# Nanobody design against a glutaminyl-peptide cyclotransferase

The target is glutaminyl-peptide cyclotransferase from Hydatigena taeniaeformis.

Target sequence: MSMQRFNYILGRINIIRPIGTANHTLVKEFIRKELIESGWTVSLNTFTEPTVIGIRTFTNILAVNRPDASRRIILSCHYESKMMPNFYGTIDSAVPCSIIINVAESLVKLFQSTKSDIAVQLVFFDGEEAFKEWTDTDSLYGSRHLATQMGQIDSRGCTEIGQIDLFILLDLIGAVGRPIPRYPHCDPRLYDMLVEIGNYTNQTAHLQFHADFPLTTSC

Starting nanobody, numbered sequentially along the chain: QVQLQESGGGLVQPGGSLRLSCAASGDNFIFHEMGWYRQAPGHQRELVAVKYIDGTAAYTESVKGRFTISRDNARKMVYLQMNSLKPEDTAVYYCNAIRDNPSNPFAPSEYYWGQGTQVTVSS

This is the structural model for those sequences.
Amino acid sequence: MSMQRFNYILGRINIIRPIGTANHTLVKEFIRKELIESGWTVSLNTFTEPTVIGIRTFTNILAVNRPDASRRIILSCHYESKMMPNFYGTIDSAVPCSIIINVAESLVKLFQSTKSDIAVQLVFFDGEEAFKEWTDTDSLYGSRHLATQMGQIDSRGCTEIGQIDLFILLDLIGAVGRPIPRYPHCDPRLYDMLVEIGNYTNQTAHLQFHADFPLTTSC
Amino acid sequence: QVQLQESGGGLVQPGGSLRLSCAASGDNFIFHEMGWYRQAPGHQRELVAVKYIDGTAAYTESVKGRFTISRDNARKMVYLQMNSLKPEDTAVYYCNAIRDNPSNPFAPSEYYWGQGTQVTVSS
Repeated sequence: MSMQRFNYILGRINIIRPIGTANHTLVKEFIRKELIESGWTVSLNTFTEPTVIGIRTFTNILAVNRPDASRRIILSCHYESKMMPNFYGTIDSAVPCSIIINVAESLVKLFQSTKSDIAVQLVFFDGEEAFKEWTDTDSLYGSRHLATQMGQIDSRGCTEIGQIDLFILLDLIGAVGRPIPRYPHCDPRLYDMLVEIGNYTNQTAHLQFHADFPLTTSC
Repeated sequence: QVQLQESGGGLVQPGGSLRLSCAASGDNFIFHEMGWYRQAPGHQRELVAVKYIDGTAAYTESVKGRFTISRDNARKMVYLQMNSLKPEDTAVYYCNAIRDNPSNPFAPSEYYWGQGTQVTVSS
């Protein structure tokens, strides 16, 4: 991964970008364009939701390297910034977004040279931050919506959630010395491995399973 | 099969006004986002304004307070009212619309562009 490339990507994302602003649209389009140009299949997942500041439009950005694969691993972050004066959301979550895009660009040759029934899916959530105070309903708009969609049972009795082997959320990455917390529903072996990698590299990562995904599996 | 057709461009003096229109044709559809972009000679295409399905609008800083975007969903139209025009607003203006697949979040989103309409602000 190129540090020059990483800093370019970060510079394009790390602008004040709350929902409903032109900068939000610019960052959304930048992320989409970069992923398409590196060979990913990209879709936008747009919805409306009542909020404490009125009805708002949210757009999750989804990318997948192998659309026909039967299993997937998800890497995720959120790309909007909290609606606050002069708040860039660099760690929360412009840096995580930039890491995921850089990883996506680095993995293209590997995906082209291997065959697998496992896809990598990238998810850039919208509306993670509360508009006012954090509550169960004023936060996590994008992840709650996508979880509901992925939990729907199709005509064969299958769900999208049933295809997910691993879900990784990168949030608050870039703070020196921040420990990796162990959240409910986290695989303890994977958590211990991530802690071990972080200690070796003298870096930290925030691993978070999203507990709101329903487990309605078949297939 | 969705097609976008812009109209309303032309030559206008500084301080003047123009209203751009964009008509969408094709199957019955709802766009989650419609907007206007512009491209001046030697520059990249840039966002001007976007109208979300929730009724909110966003504008690039250089046009705030002068331009107004609106939608008429029944007529499948989006408009750009441009007031207090400046020579710097001279560009080809493109209508844009985006449709997501609400049943399959993994299906690629559909992006539609018009052919553009020229706006020239000259004394």

None of these binders has been made or assayed, so every structure and binding effect is a computed prediction.

Mutant 1. The binder's Asp54 goes to Phe in CDR2, and Pro105 to Tyr in CDR3. The predicted effect is strongly negative, and the mutant cannot be placed reliably on the target. In the starting design, Asp54 lies against target Ile55 and Arg56 and hydrogen bonds to both the side chain and backbone of Thr57. Pro105 rests on target Asn45, Leu62 and Leu146, with a backbone hydrogen bond to Ser43. Phenylalanine has no side-chain hydrogen bonds to offer, and tyrosine may be too large for the proline's place. Either could be responsible. The starting design remains the running best.

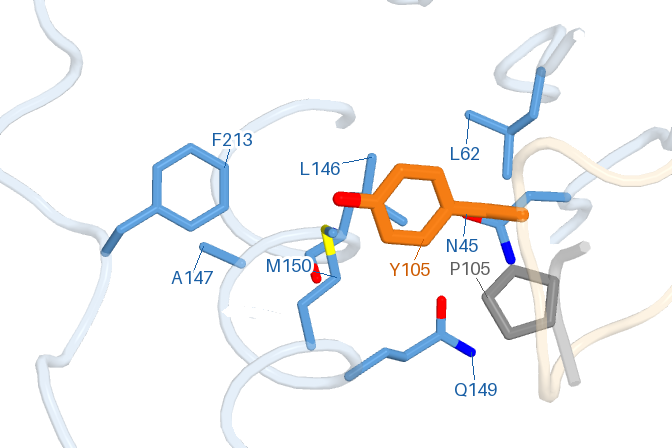
Pro105 to Tyr, overlaid on the earlier pose near target Asn45, Leu62 and Leu146, with the old side chain gray, the new one orange and target residues blue. In every panel, a dashed line is a polar contact in that particular model; the text goes by what most predictions agree on, which may be fewer bonds.

Mutant 2. Two CDR3 edits come together, Asp100 to Ser and Tyr111 to Leu. Their predicted effect is very negative, with no dependable binding mode. Asp100 sits against target Leu44 and hydrogen bonds to the backbone and side chain of Thr46. Tyr111 covers target Glu29, Arg32 and Leu44 and hydrogen bonds to Glu29. The shorter serine may fail to reach Thr46, while leucine offers nothing polar to two charged neighbors.

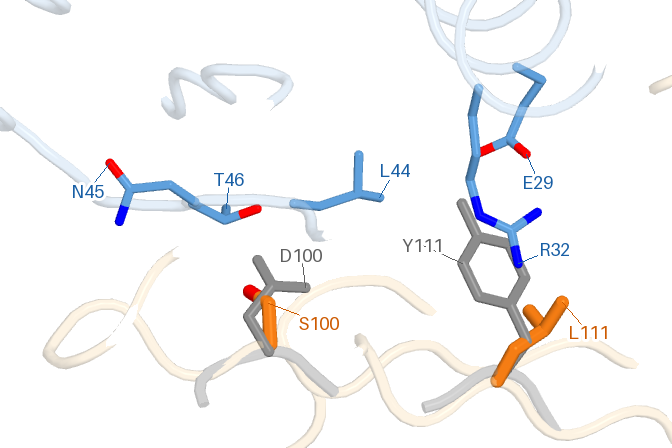
Asp100 to Ser and Tyr111 to Leu, overlaid on the earlier pose beside target Glu29, Arg32, Leu44 and Thr46.

Mutant 3. The edits are Tyr59 to Glu in CDR2, with Asp100 to Thr and Ser109 to Thr in CDR3. The predicted effect is heavily negative, and the complex becomes uncertain. Tyr59 only grazes target Ala22, whereas Asp100 holds Thr46 and Ser109 hydrogen bonds to the backbone of Leu44. Threonine keeps a hydroxyl, but its branch close to the main chain could crowd the target strand from either CDR3 position.

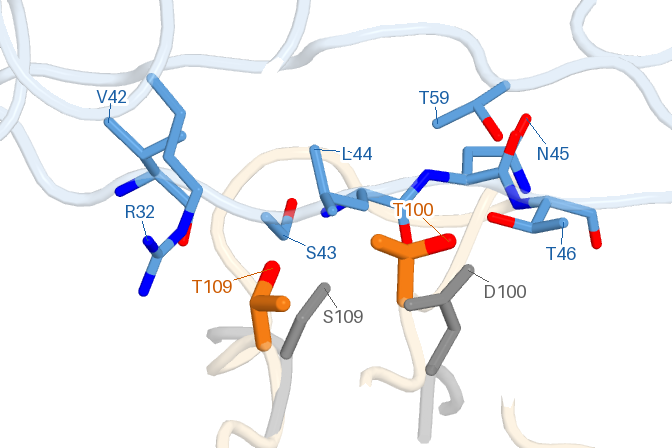
Asp100 to Thr and Ser109 to Thr, overlaid on the earlier pose along target Val42 to Thr46.

Mutant 4. This mutant takes Pro105 to Ile and Tyr111 to Asp, both in CDR3. The predicted effect is clearly positive. Ile105 keeps the backbone hydrogen bond to target Ser43 and the contact with Leu62, though it loses Asn45 and Leu146. Asp111 trades the tyrosine's contacts for a salt bridge with target Arg32. Elsewhere, binder Ile53 meets target Thr48, Pro108 meets Thr41, and Asp54 adds a backbone hydrogen bond to Thr57. Binder Tyr52 leaves Thr57, and Ser109 gives up its bond to Leu44. The new charge pair is a plausible source of the gain, but neither edit is tried alone. Both are carried into the new running best.

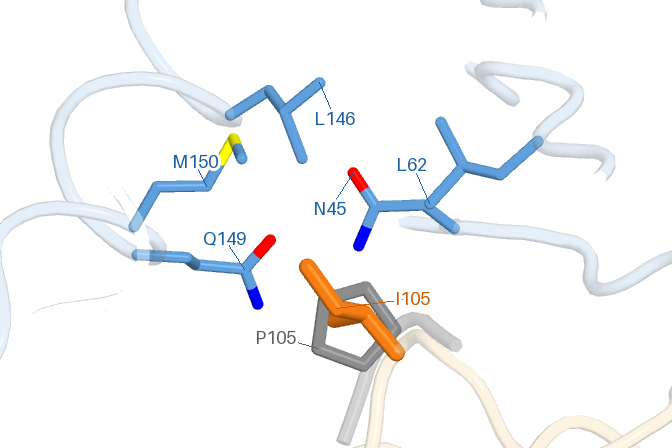
Pro105 to Ile, with target Asn45, Leu62, Leu146, Gln149 and Met150.

Mutant 5. Asp54 to Leu in CDR2 is combined with Pro102 to Thr and Ser109 to Val in CDR3. A large negative effect is predicted, and no trustworthy pose emerges. In the running best, Pro102 only brushes target Gln149. Ser109, however, now hydrogen bonds to target Arg32 and Val42 through both its side chain and its backbone, as Asp54 does to Thr57. Leucine and valine cannot supply those side-chain bonds, so two polar anchors are probably weakened at once.

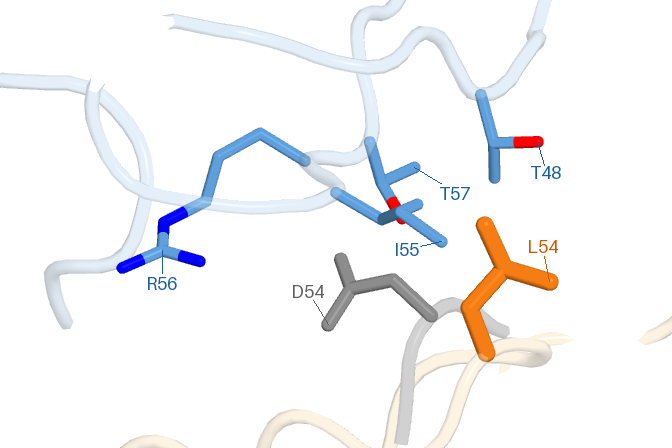
Asp54 to Leu, overlaid on the earlier pose next to target Thr48, Ile55, Arg56 and Thr57.

Mutant 6. In CDR3, Ala107 goes to Tyr and Glu110 to Lys. The predicted effect is sharply negative, leaving the binder's placement in doubt. Ala107 makes only slight contact with target Val42 and Ser43, and Glu110 with Arg32, so lost contacts explain little. The bulky tyrosine may disturb the loop where it meets the strand, or the lysine may be repelled by the arginine.

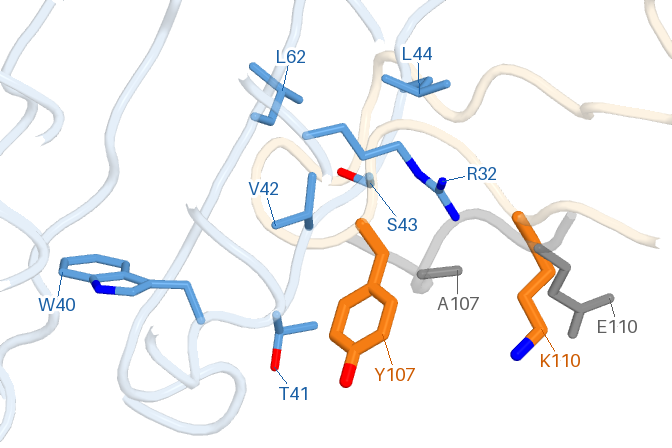
Ala107 to Tyr and Glu110 to Lys, overlaid on the earlier pose near target Arg32, Val42 and Ser43.

Mutant 7. Each CDR receives an edit: Glu33 to Gln, Asp54 to Phe and Phe106 to Tyr. Together they have a strongly negative predicted effect and yield no reliable complex. Glu33 forms a salt bridge with target Lys28 and a hydrogen bond to Thr25, although it also lies near the like-charged Glu29. Neutral glutamine would relieve that repulsion but forfeit the salt bridge. Phe54 again removes the carboxylate facing target Thr57. Phe106 lies against target Arg72, Gln121 and Glu160, and the effect of adding a hydroxyl cannot be separated from the other changes.

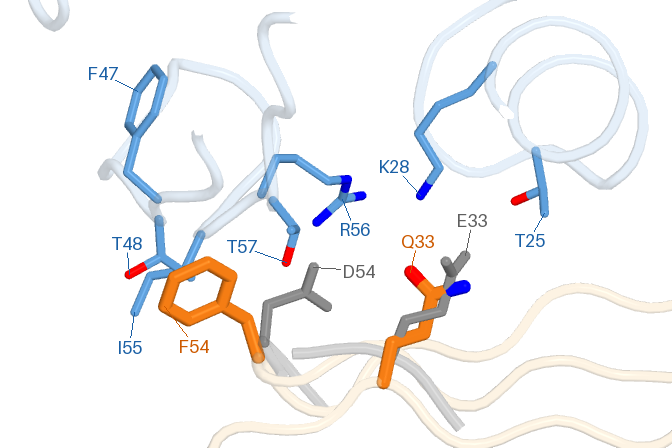
Glu33 to Gln and Asp54 to Phe, overlaid on the earlier pose with target Thr25, Lys28, Arg56 and Thr57.

Mutant 8. The edits are Asp100 to Leu, Phe106 to Leu and Ser109 to Asn, all in CDR3. Here the predicted effect is very negative, and the pose is unresolved. Leu100 cannot reproduce the aspartate's bonds to target Thr46, and Leu106 offers less surface than the ring that reaches Arg72 and Glu160. Asparagine is polar, but it may be too long for the close approach that Ser109 makes to target Val42.

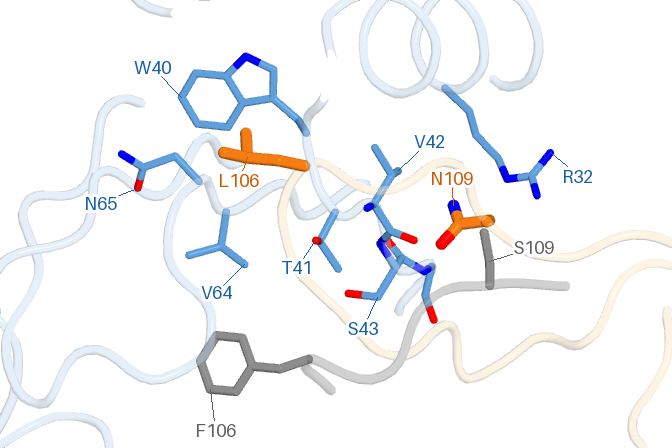
Phe106 to Leu and Ser109 to Asn, overlaid on the earlier pose near target Arg32, Val42, Ser43 and Leu44.

Mutant 9. Thr56 to Val and Ala57 to Val in CDR2 accompany Ser109 to Lys in CDR3. The predicted effect is negative by a wide margin, with no convincing placement. Binder Thr56 and Ala57 only skim target Arg56 and Gly20, respectively. Suspicion therefore falls on Lys109, which puts a long, positive side chain where a small hydroxyl bonds to target Arg32 and Val42, though the valines may also contribute.

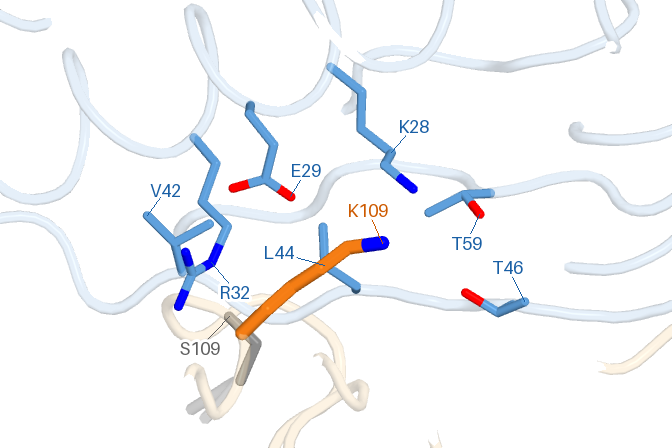
Ser109 to Lys, overlaid on the earlier pose among target Glu29, Arg32, Val42 and Leu44.

Mutant 10. CDR3 takes Phe106 to Tyr, Ser109 to Lys and Asp111 to Lys. The result is a large negative predicted effect and an uncertain binding mode. Ser109 and Asp111 both engage target Arg32, so two lysines would replace a hydrogen bond and a salt bridge with likely repulsion. That could mask whatever Tyr106 does near target Arg72 and Glu160.

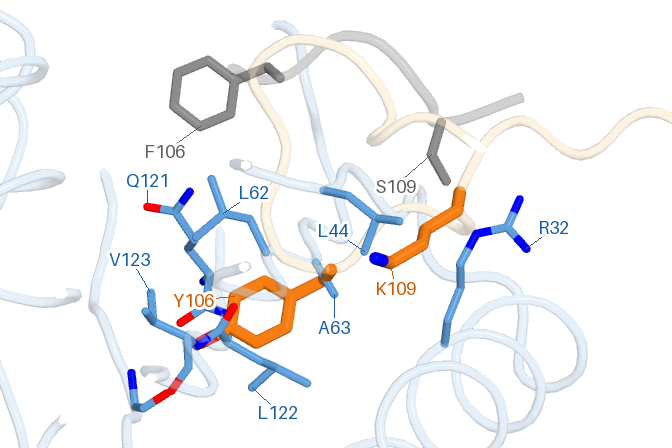
Phe106 to Tyr and Ser109 to Lys, overlaid on the earlier pose with target Arg32, Leu44, Leu62 and Gln121.

Mutant 11. The single edit is Arg99 to Tyr in CDR3. Its predicted effect is plainly positive. Neither residue makes a lasting contact with the target. Binder Phe106 even loses its contact with target Arg72, and Ser109 its backbone bond to Arg32, so the contacts do not explain the gain. Tyrosine may support the loop's shape better. It joins the running best.

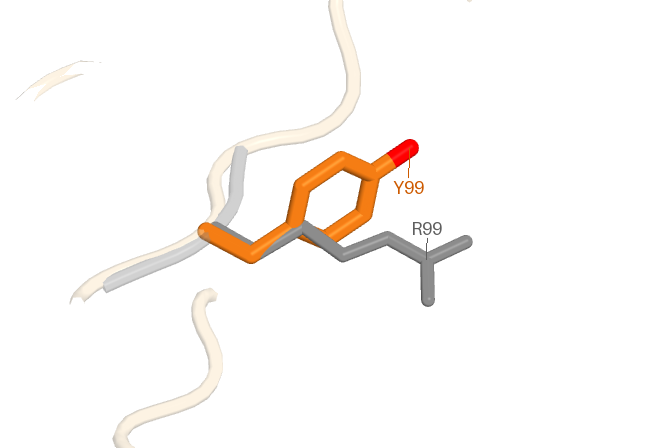
Arg99 to Tyr, with no target residue near enough to be drawn.

Mutant 12. Ile98 goes to Ala and Asp100 to Leu, both in CDR3. The predicted effect is strongly negative. Ala98 loses the isoleucine's faint contacts with target Lys28, Glu29 and Leu44. Leu100 touches target Thr46, but lacks the aspartate's hydrogen bond to that backbone and its contact with Leu44. Binder His32 also leaves Thr46. Phe106 trades target Leu62 for Arg72, while Pro102 gains a backbone bond to Gln149 and Ser109 settles against Arg32. These gains apparently do not compensate. The result fits a need for aspartate at 100, although that position is never edited alone.

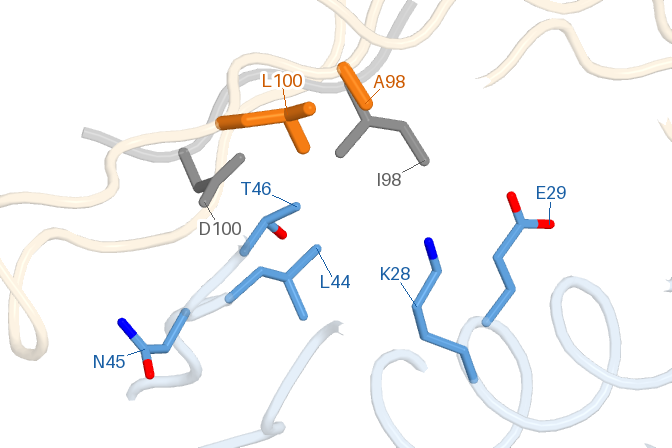
Ile98 to Ala and Asp100 to Leu, with target Lys28, Glu29, Leu44 and Thr46.

Mutant 13. Asp54 to Leu is made by itself in CDR2. The predicted effect is severely negative, and the binder no longer finds a dependable position. Leucine is close to aspartate in shape and could still lie against target Ile55 and Arg56, but its side chain cannot hydrogen bond to Thr57. Those bonds therefore appear to matter greatly. This edit would suffice to account for mutant 5, and the same reasoning fits Phe54 in mutants 1 and 7.

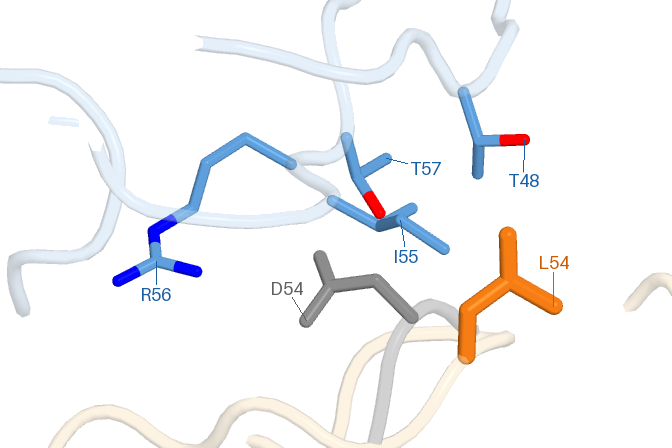
Asp54 to Leu, overlaid on the earlier pose beside target Ile55, Arg56 and Thr57.

Mutant 14. The edits are His32 to Ser in CDR1, Ile53 to Leu in CDR2 and Phe106 to Tyr in CDR3. A clear positive effect is predicted. Ser32 keeps the histidine's contact with target Thr46. Where Ile53 rested against target Thr57, Leu53 lies against Thr48 and bonds to Thr57 through its backbone. Tyr106 retains the ring's contacts with target Leu62 and Glu160 and adds hydrogen bonds to Arg72 and Glu160. A hydroxyl seems well suited to these charged neighbors, suggesting that the companion edits were the trouble in mutants 7 and 10. No edit can take sole credit here, and all three enter the running best.

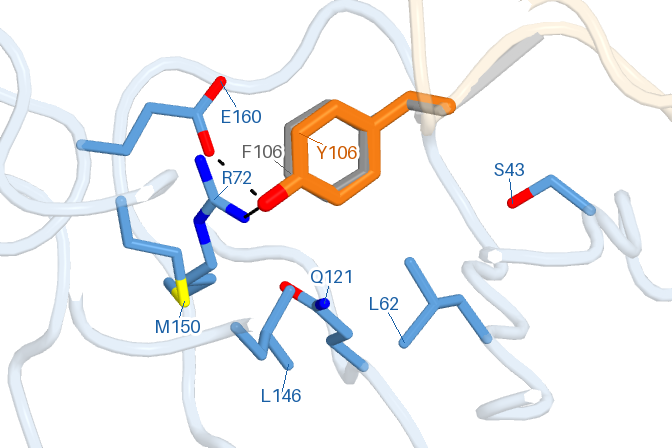
Phe106 to Tyr, with target Leu62, Arg72, Gln121 and Glu160.

Mutant 15. In CDR2, Val50 goes to His and Ala58 to Asn. The pair has a heavily negative predicted effect. His50 presses against target Thr25, which valine only grazed. Asn58 hydrogen bonds to Thr25 and shifts from the alanine's seat on target Thr21 and Ala22 to Gly20 and Thr21. Binder Tyr52 loses its contact with Gly20 and its bond to the Thr21 backbone, gaining a bond to Lys28 and contact with Thr46. Binder Asp54 reaches target Thr48, and Ser32 leaves Thr46. The larger side chains seem to displace Tyr52, and the new contacts do not make up for it.

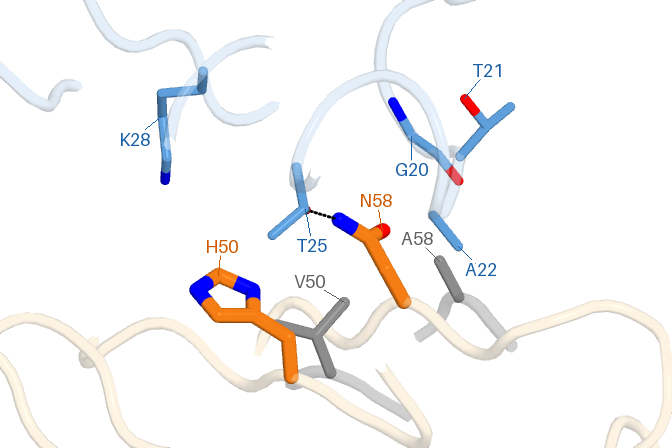
Val50 to His and Ala58 to Asn, with target Gly20, Thr21, Ala22, Thr25 and Lys28.

The best design overall is mutant 14, which carries His32 to Ser, Ile53 to Leu, Arg99 to Tyr, Pro105 to Ile, Phe106 to Tyr and Tyr111 to Asp. The predicted effect relative to the start is strongly positive, and the interface is modelled with confidence.

Final sequence: QVQLQESGGGLVQPGGSLRLSCAASGDNFIFSEMGWYRQAPGHQRELVAVKYLDGTAAYTESVKGRFTISRDNARKMVYLQMNSLKPEDTAVYYCNAIYDNPSNIYAPSEDYWGQGTQVTVSS

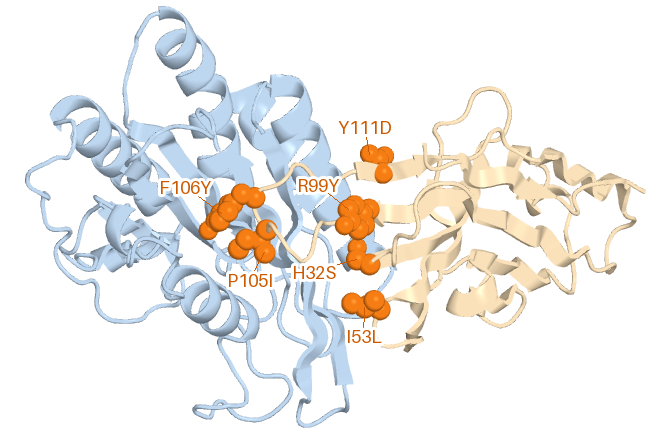
The whole final complex, with the target pale blue, the binder pale orange and the side chains that differ from the start as orange spheres.

The predictions favor a binder that meets this target's strands with short polar side chains. The firmest case is Asp54, bonded to target Thr57. Asp100 at target Thr46 and Ser109 at Val42 and Arg32 also look important, although they were only replaced alongside other edits. Acidic residues suit the target's basic ones, with Glu33 facing Lys28 and Asp111 facing Arg32. Around target Leu62, the favored pairing is an aliphatic Ile105, whose backbone bonds to Ser43, and Tyr106, whose hydroxyl reaches Arg72 and Glu160. Tyrosine is also preferred to arginine at binder position 99, despite making no steady contact.

At the target helix bearing Ala22 and Thr25, the favored design keeps framework Leu47 for nonpolar contact, Tyr52 for hydrogen bonds, and small residues at 50 and 58. The predictions argue against hydrophobic replacements for the polar anchors, lysines near target Arg32, and extra bulk where the binder already lies close to the target.